Changing a nanobody against a bacterial glutaredoxin

Target, a bacterial glutaredoxin: MPRAILEETHIHAAIRDKVAQQHHDIVAEVSAAVERNAVVVVGMGMNPMCKKARKALDAAGQAHAYLEYGNYFNTWRRRNALKMWTGWATFPMVFVKGTLVGGAQELEALLASGAFKTLLK

Starting nanobody, numbered sequentially along the chain like the target: DVQLVESGGGSVQAGGSLRLSCAASGKTDSDYVMGWFRQAPGKEREGVAAGYSGGDVTYYADSVKGRFTVSLDNAENTVYLQMNSLKPEDTALYYCAAVFIDYYDDKPRPEPFYWGQGTQVTVSS

The two are predicted to dock like this:
């Protein structure tokens, strides 16, 4: 079953542009990085799971781009735009060849199983 | 469960110093982030400074870098904010804030979960 998304016809016309443009610059920035890089980690400061994901990629010899947006004490509204876009509620968000694979736990499981290399191809 | 108790606010002339402290009570084996927000009249609450219990990672708002120092005492579950070279613009209600990190969930909260009652800092010119 696809993720539920409130259809535009159920958003009052007076606020549609505001909803569509809310922090879209951060979504565009991440989208561009995902297009340019085989592996992208999107994270936030002071989050140990973001560091864990990056260390797992480094241990596997896998180059990646890292985009960091604030921490627990700032920028939370901008980070919410990424959650609303992807449907992933936490950080990090790990992208492999344009596919969101999840956070640190999901990445580590893919690396341990060997399935990660398949996603790179 | 977890309670945050601030102290150290007060009035000082510009150029002066104050030291805020905030002690957390309650049980936790988790790593945490503790720090300070402030809210001046007519402005939104903003993050000021924070420290992480699991390493030497700190955060400072651009407006306080070089003047404020955050430190953690993990044995006492206490965060300190040393505020030097205070300016009238630093006048605000300062709130202690904390988030406790759950490694098993891989989904720590994106903003602080616990808040103190606040302590007033007033800087006169």
């Amino acid at each position: 079953m696809p993720r539920a998304i409130l259809e535009e016809t159920h958003i009052h016309a007076a606020i549609r542009d505001k909803v569509a443009q809310q922090h879209h610059d951060i979504v565009a920035e991440v989208s561009a990085a995902v297009e340019r890089n085989a592996v992208v980690v999107v994270g936030m400061g002071m989050n140990p799971m973001c560091k864990k994901a990056r260390k797992a990629l480094d241990a596997a010899g896998q180059a990646h781009a890292y985009l960091e947006y604030g921490n627990y004490f700032n920028t939370w509204r901008r980070r919410n735009a990424l959650k609303m876009w992807t449907g992933w509620a936490t950080f990090p968000m790990v992208f492999v060849k344009g596919t969101l694979v999840g956070g640190a736990q999901e990445l580590e499981a893919l690396l341990a199983s060997g399935a990660f290399k398949t996603l790179l191809k | 469960d977890v309670q945050l108790v601030e102290s150290g606010g007060g009035s000082v002339q510009a150029g002066g110093s104050l030291r805020l402290s905030c002690a957390a009570s309650g049980k936790t084996d988790s790593d945490y982030v503790m720090g300070w927000f402030r809210q001046a009249p007519g402005k939104e609450r903003e993050g000021v400074a924070a420290g992480y219990s699991g390493g030497d990672v700190t955060y400072y708002a651009d407006s306080v870098k070089g003047r404020f120092t955050v430190s953690l005492d993990n044995a006492e579950n206490t965060v300190y904010l040393q505020m030097n070279s205070l300016k009238p613009e630093d006048t605000a209600l300062y709130y202690c804030a904390a988030v406790f990190i759950d490694y098993y969930d891989d989904k720590p909260r994106p903003e602080p979960f616990y808040w103190g009652q606040g302590t007033q800092v007033t800087v006169s010119s």

All structures and binding effects here are computed predictions, not measurements.

1. Problem: The starting binder is the first template, the design to beat. Its V57 in CDR2 contacts target M46, and its Y103 in CDR3 contacts target P48. What does V57I/Y103T do? Solution: The candidate is predicted to bind worse. It has no reliable modelled placement, so contacts cannot explain the result or apportion it between the changes.

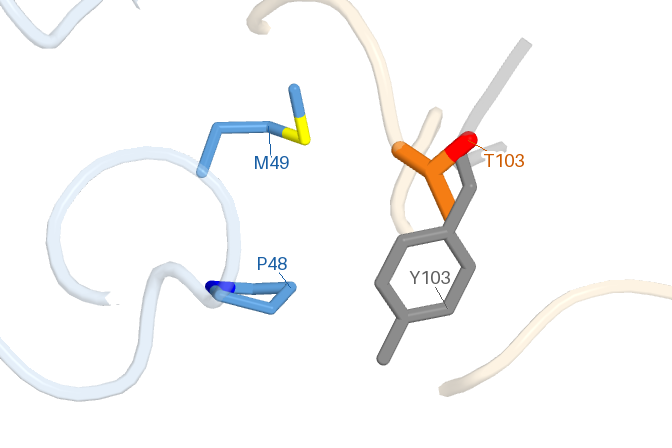
Y103T near target P48 and M49, with the old side chain gray, the new one orange and target residues blue. Each close-up shows one of several predicted models, with close polar atoms joined by dashes; a bond that most other predictions lack is treated as absent in the text.

2. Problem: Binder A50 in CDR2 lies against target M46 and F73. How does A50V fare? Solution: It is predicted to bind more weakly. No dependable pose emerges, but a plausible inference is that branched valine crowds a space that fits alanine's methyl group.

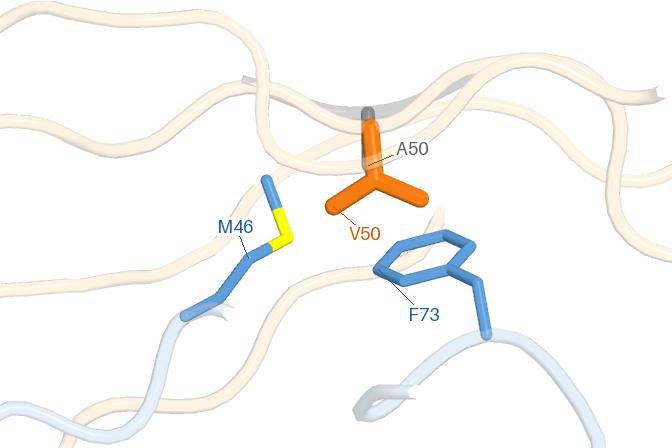
A50V laid onto the template's pose, beside target M46 and F73.

3. Problem: In CDR3, binder P110 makes a backbone hydrogen bond to target R79. What follows from P110D? Solution: This candidate is predicted to bind more tightly and becomes the template. D110 keeps that bond, touches target M44 and forms salt bridges with target R79 and K83, while binder P108 meets target T90. A polar side chain probably suits this basic patch better than proline's nonpolar ring.

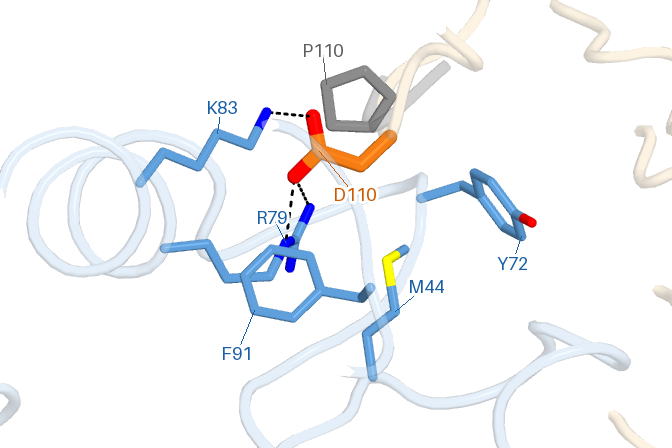
P110D with target M44, Y72, R79, K83 and F91.

4. Problem: Binder Y59 in CDR2 rests against target N71, F73 and N74, and V99 in CDR3 against target Y72. What is the effect of Y59V/V99I? Solution: The pair is predicted to bind worse. I99 still touches Y72, but the binder shifts: V59 now meets target M46, P48 and K51, and binder V33 trades target M46, Y72 and F73 for P48. Losing tyrosine's broad ring may unseat the binder, though the larger I99 could also contribute.

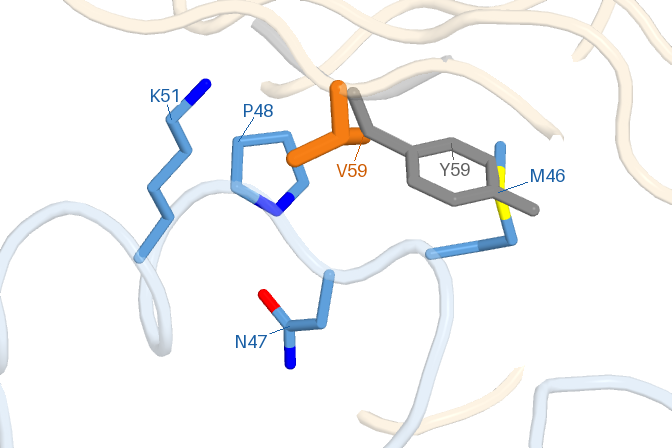
Y59V with the template overlaid on the candidate's pose, near target M46, N47, P48 and K51.

5. Problem: Within CDR3, binder Y103 contacts target P48 and M49, while E111 grazes target Y72 and W76. How does Y103E/E111P compare? Solution: It is predicted to bind far more weakly, and no trustworthy pose is available to show why. Glutamate may be a poor neighbour for the nonpolar P48 and M49, or proline may distort the loop.

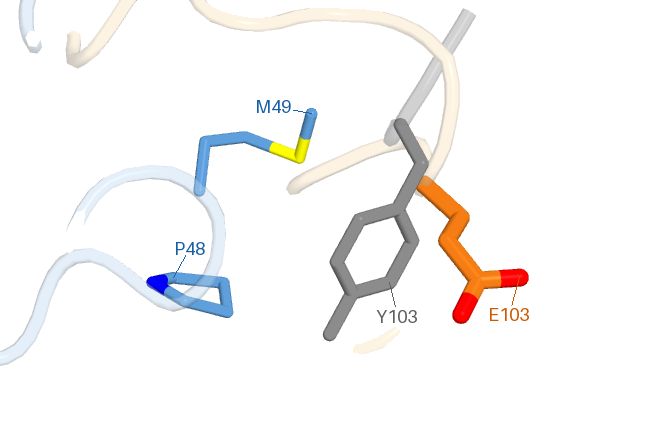
Y103E beside target P48 and M49.

6. Problem: Binder G55 in CDR2 has no lasting target contact, and I101 in CDR3 touches target P48. What happens with G55D/I101F? Solution: The candidate is predicted to bind better, and both changes enter the template. D55 forms a salt bridge with target K51, and F101 spans target P48 and Y72. Binder Y52 gains target M46, while binder Y103 and P108 let go of target M49 and T90. Charge pairing and aromatic packing could each help, but this candidate cannot separate them.

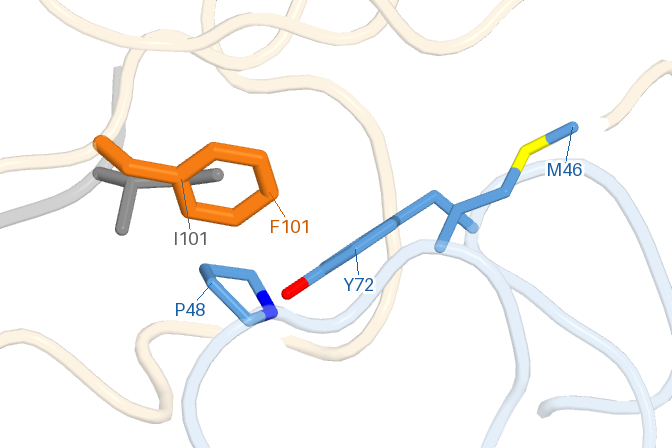
I101F with target M46, P48 and Y72.

7. Problem: Binder F101 now sits against target P48 and Y72. What does F101L do? Solution: With leucine, the design is predicted to bind more weakly. L101 reaches the same residues, so the partners alone do not explain the loss. A flat aromatic face probably fits the proline and tyrosine rings better than a branched chain does.

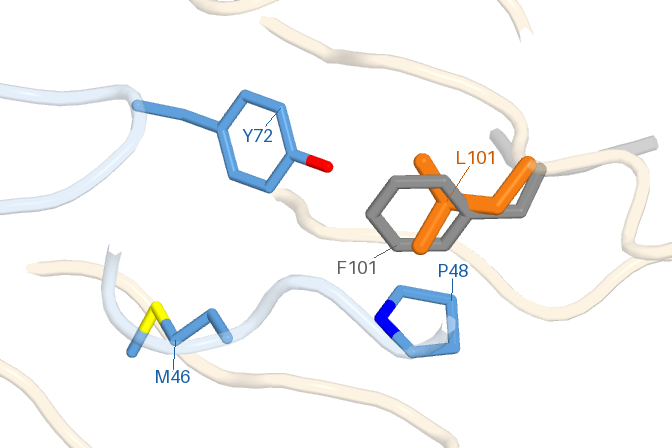
F101L with target M46, P48 and Y72.

8. Problem: Starting again from F101 and its contacts with target P48 and Y72, what is the result of F101G? Solution: This design is predicted to bind much worse. G101 makes no persistent contact with the target. Removing the side chain presumably uncovers a nonpolar surface that even leucine could occupy, and may also loosen CDR3.

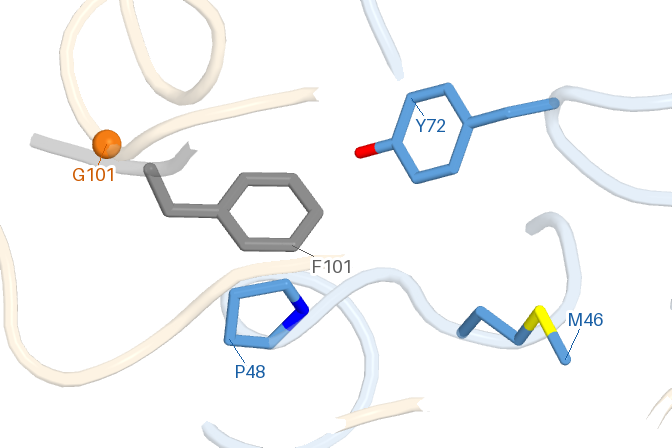
F101G with target M46, P48 and Y72.

9. Problem: Binder T58 in CDR2 only brushes target M46, and Y104 in CDR3 has no regular partner. How does T58I/Y104D fare? Solution: Predicted binding is about the same, and the template stays. I58 remains at the edge of M46, and D104 finds no partner either. Both side chains seem too peripheral for their chemistry to matter much.

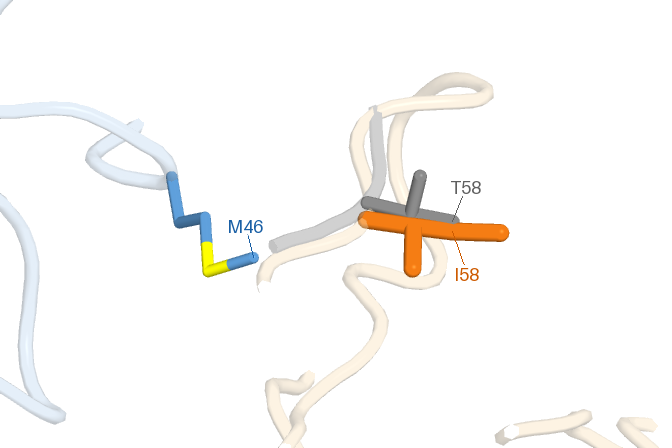
T58I beside target M46.

10. Problem: Binder D110 lies against target R79, makes a backbone hydrogen bond to it, and forms salt bridges with R79 and K83. What comes of D110T? Solution: The candidate is predicted to bind about equally well, so D110 is retained. T110 keeps the backbone bond, hydrogen-bonds to K83 and touches target M44, K83 and F91. Negative charge therefore seems optional here, since a small polar residue can apparently make up for the salt bridges with hydrogen bonding and packing.

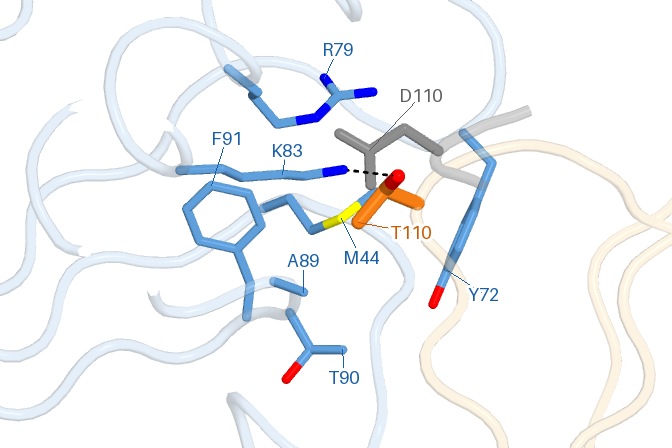
D110T among target M44, Y72, R79, K83, A89, T90 and F91.

11. Problem: Binder G35 in CDR1 just reaches target F73, and V99 contacts target Y72. What does G35L/V99T do? Solution: The combination is predicted to bind far worse. L35 meets Y72 and F73, and T99 still touches Y72, but the binder moves. Its V33 loses target M46 and F73, and its framework E44 loses a salt bridge to target R77. Leucine may fill room that F73 needs, although threonine's hydroxyl in a nonpolar spot could share the blame.

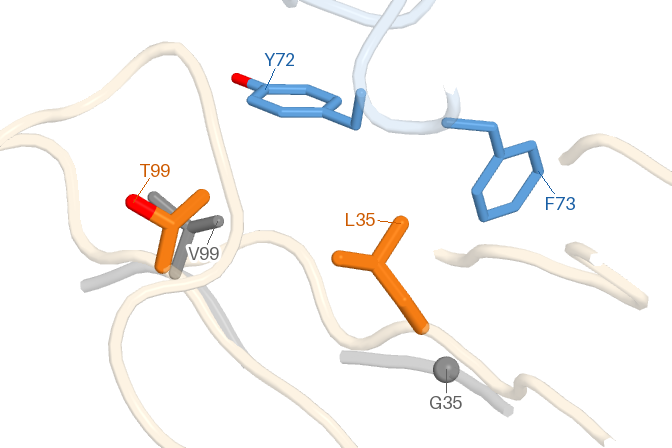
G35L/V99T with the template overlaid on the candidate's pose, near target Y72 and F73.

12. Problem: Binder F101 covers target P48 and Y72, whereas D106, also in CDR3, has no stable contact. How does F101V/D106E compare? Solution: It is predicted to bind more weakly. V101 keeps both partners, E106 reaches target M49 and Q105, and binder Y103 touches P48, yet the added contacts bring no net gain. Given the leucine result, the missing ring is the likelier cause, though E106 is not tested alone.

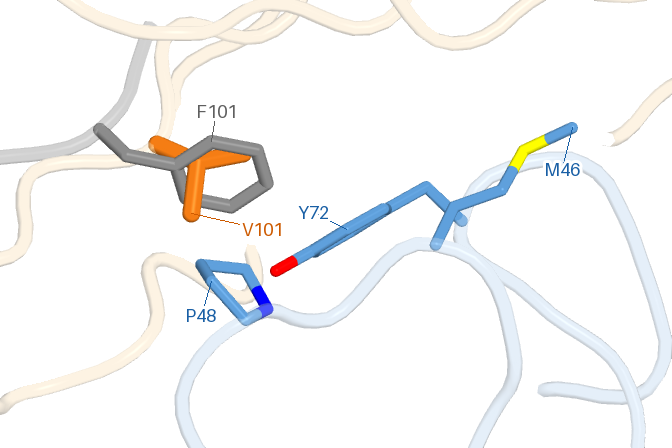
F101V with target M46, P48 and Y72.

13. Problem: Binder G35 skims target F73, and Y59 contacts target N71, F73 and N74. What is the effect of G35F/Y59L? Solution: This candidate is predicted to bind worse. The pose changes, with F35 against target Y72 and L59 keeping N71 and F73 but not N74. Binder V33 leaves Y72 and F73, and the bridge from binder E44 to target R77 breaks. Both larger residues tried at 35 accompany a displaced binder, which suggests crowding. Both replacements for Y59 do too, so neither position can be singled out.

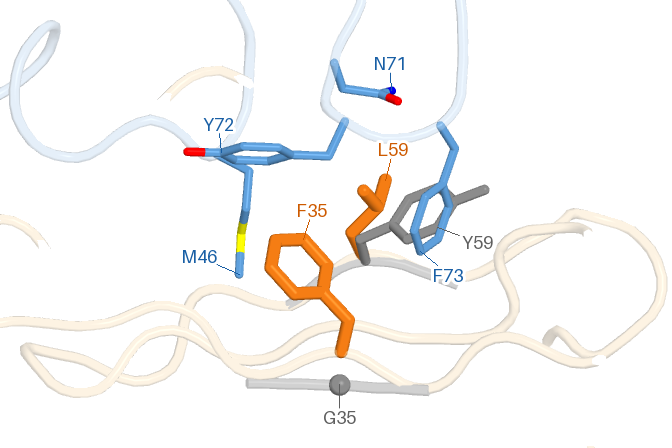
G35F/Y59L with the template overlaid on the candidate's pose, near target M46, N71, Y72 and F73.

14. Problem: Neither binder D31 in CDR1 nor P108 in CDR3 has a consistent target contact in the template. What follows from D31E/P108G? Solution: The design is predicted to bind more tightly, and both changes are carried forward. E31 lightly touches target P48, and G108 grazes target K83, A89 and T90. Such faint contacts explain little. Glycine may let CDR3 settle more comfortably, but the gain could come from either change.

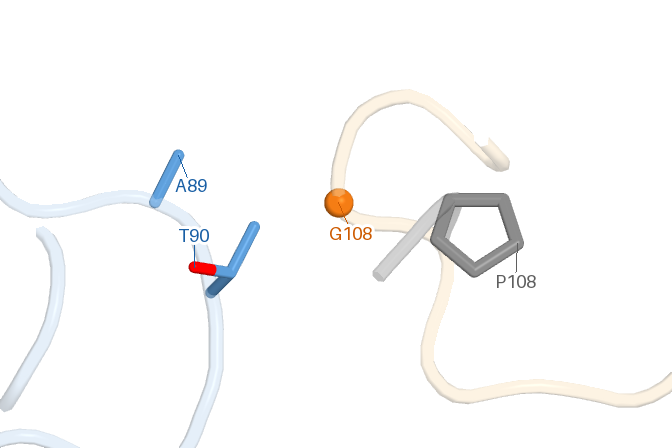
P108G near target A89 and T90.

15. Problem: Binder V57 contacts target M46, while Y104 stays clear of the target. How does V57I/Y104D fare? Solution: Predicted binding is essentially unchanged, and the template is kept. I57 holds the M46 contact, D104 remains unengaged, and binder E31 gains a salt bridge to target K51 without evident benefit. Isoleucine appears tolerated, which hints that Y103T caused the loss in candidate 1, although that template was different.

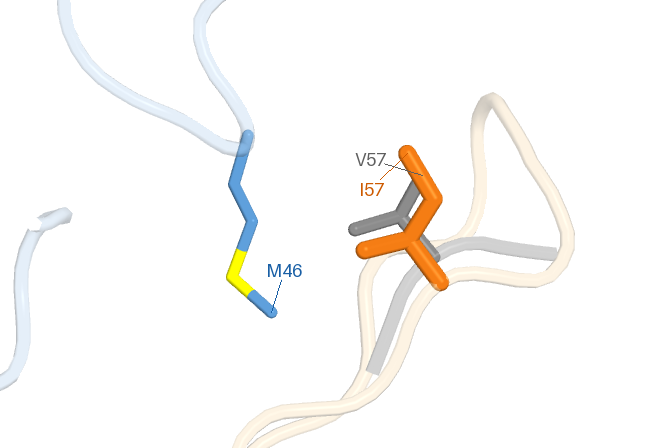
V57I beside target M46.

16. Problem: Binder F101 contacts target P48 and Y72, and E111 now rests against target W76. What does F101L/E111K do? Solution: The candidate is predicted to bind much more weakly. L101 keeps its partners, but K111 loses its hold on the target. Neighbouring binder D110 gives up target M44 and its backbone hydrogen bonds to W76 and R79. F101L alone cost less on the previous template, so lysine probably adds to the damage, perhaps by bringing positive charge near the target's basic helix.

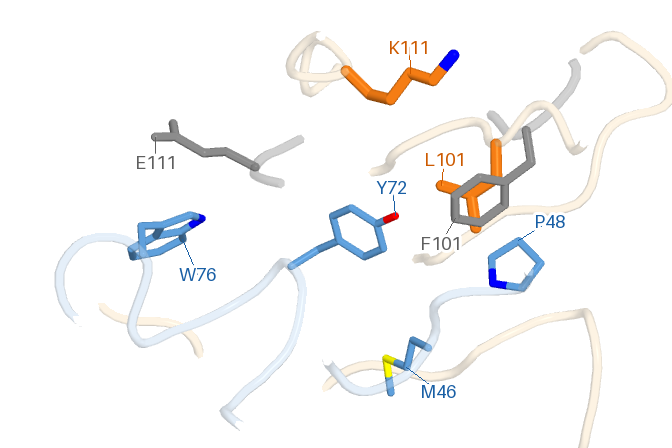
F101L/E111K with target M46, P48, Y72 and W76.

The best design is candidate 14, which carries D31E/G55D/I101F/P108G/P110D. It is predicted to bind far better than the starting nanobody, with moderate confidence in the modelled interface.

Final sequence: DVQLVESGGGSVQAGGSLRLSCAASGKTDSEYVMGWFRQAPGKEREGVAAGYSGDDVTYYADSVKGRFTVSLDNAENTVYLQMNSLKPEDTALYYCAAVFFDYYDDKGRDEPFYWGQGTQVTVSS

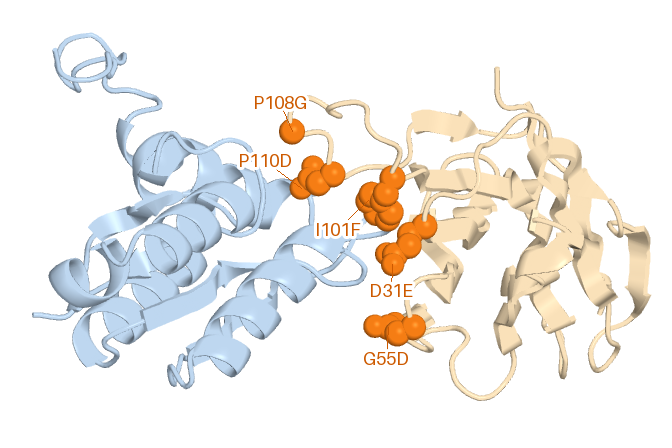
The final complex, with the target pale blue, the binder pale orange and side chains that differ from the start as orange spheres.

The predictions favor a close nonpolar fit around target M46, Y72 and F73, supplied by binder V33, F37, A50, Y52, V57, Y59, A97, V99 and P112. At binder position 101 they favor an aromatic ring spanning target P48 and Y72, with leucine and especially glycine predicted to bind worse. They favor keeping alanine at 50 and, on evidence from paired changes only, glycine at 35, tyrosine at 59 and valine at 99.

Around this core, the predictions favor acidic or polar partners for the target's basic residues. Binder position 110 takes aspartate or threonine beside target R79 and K83, binder D55 pairs with target K51, and binder E44 pairs with target R77. E31 and G108 are favored as a pair, while positions 58 and 104 appear permissive. The changes to avoid are added bulk near target F73, loss of the ring at 101 and, less certainly, replacing binder Y103 or putting lysine or proline in place of binder E111 next to target W76.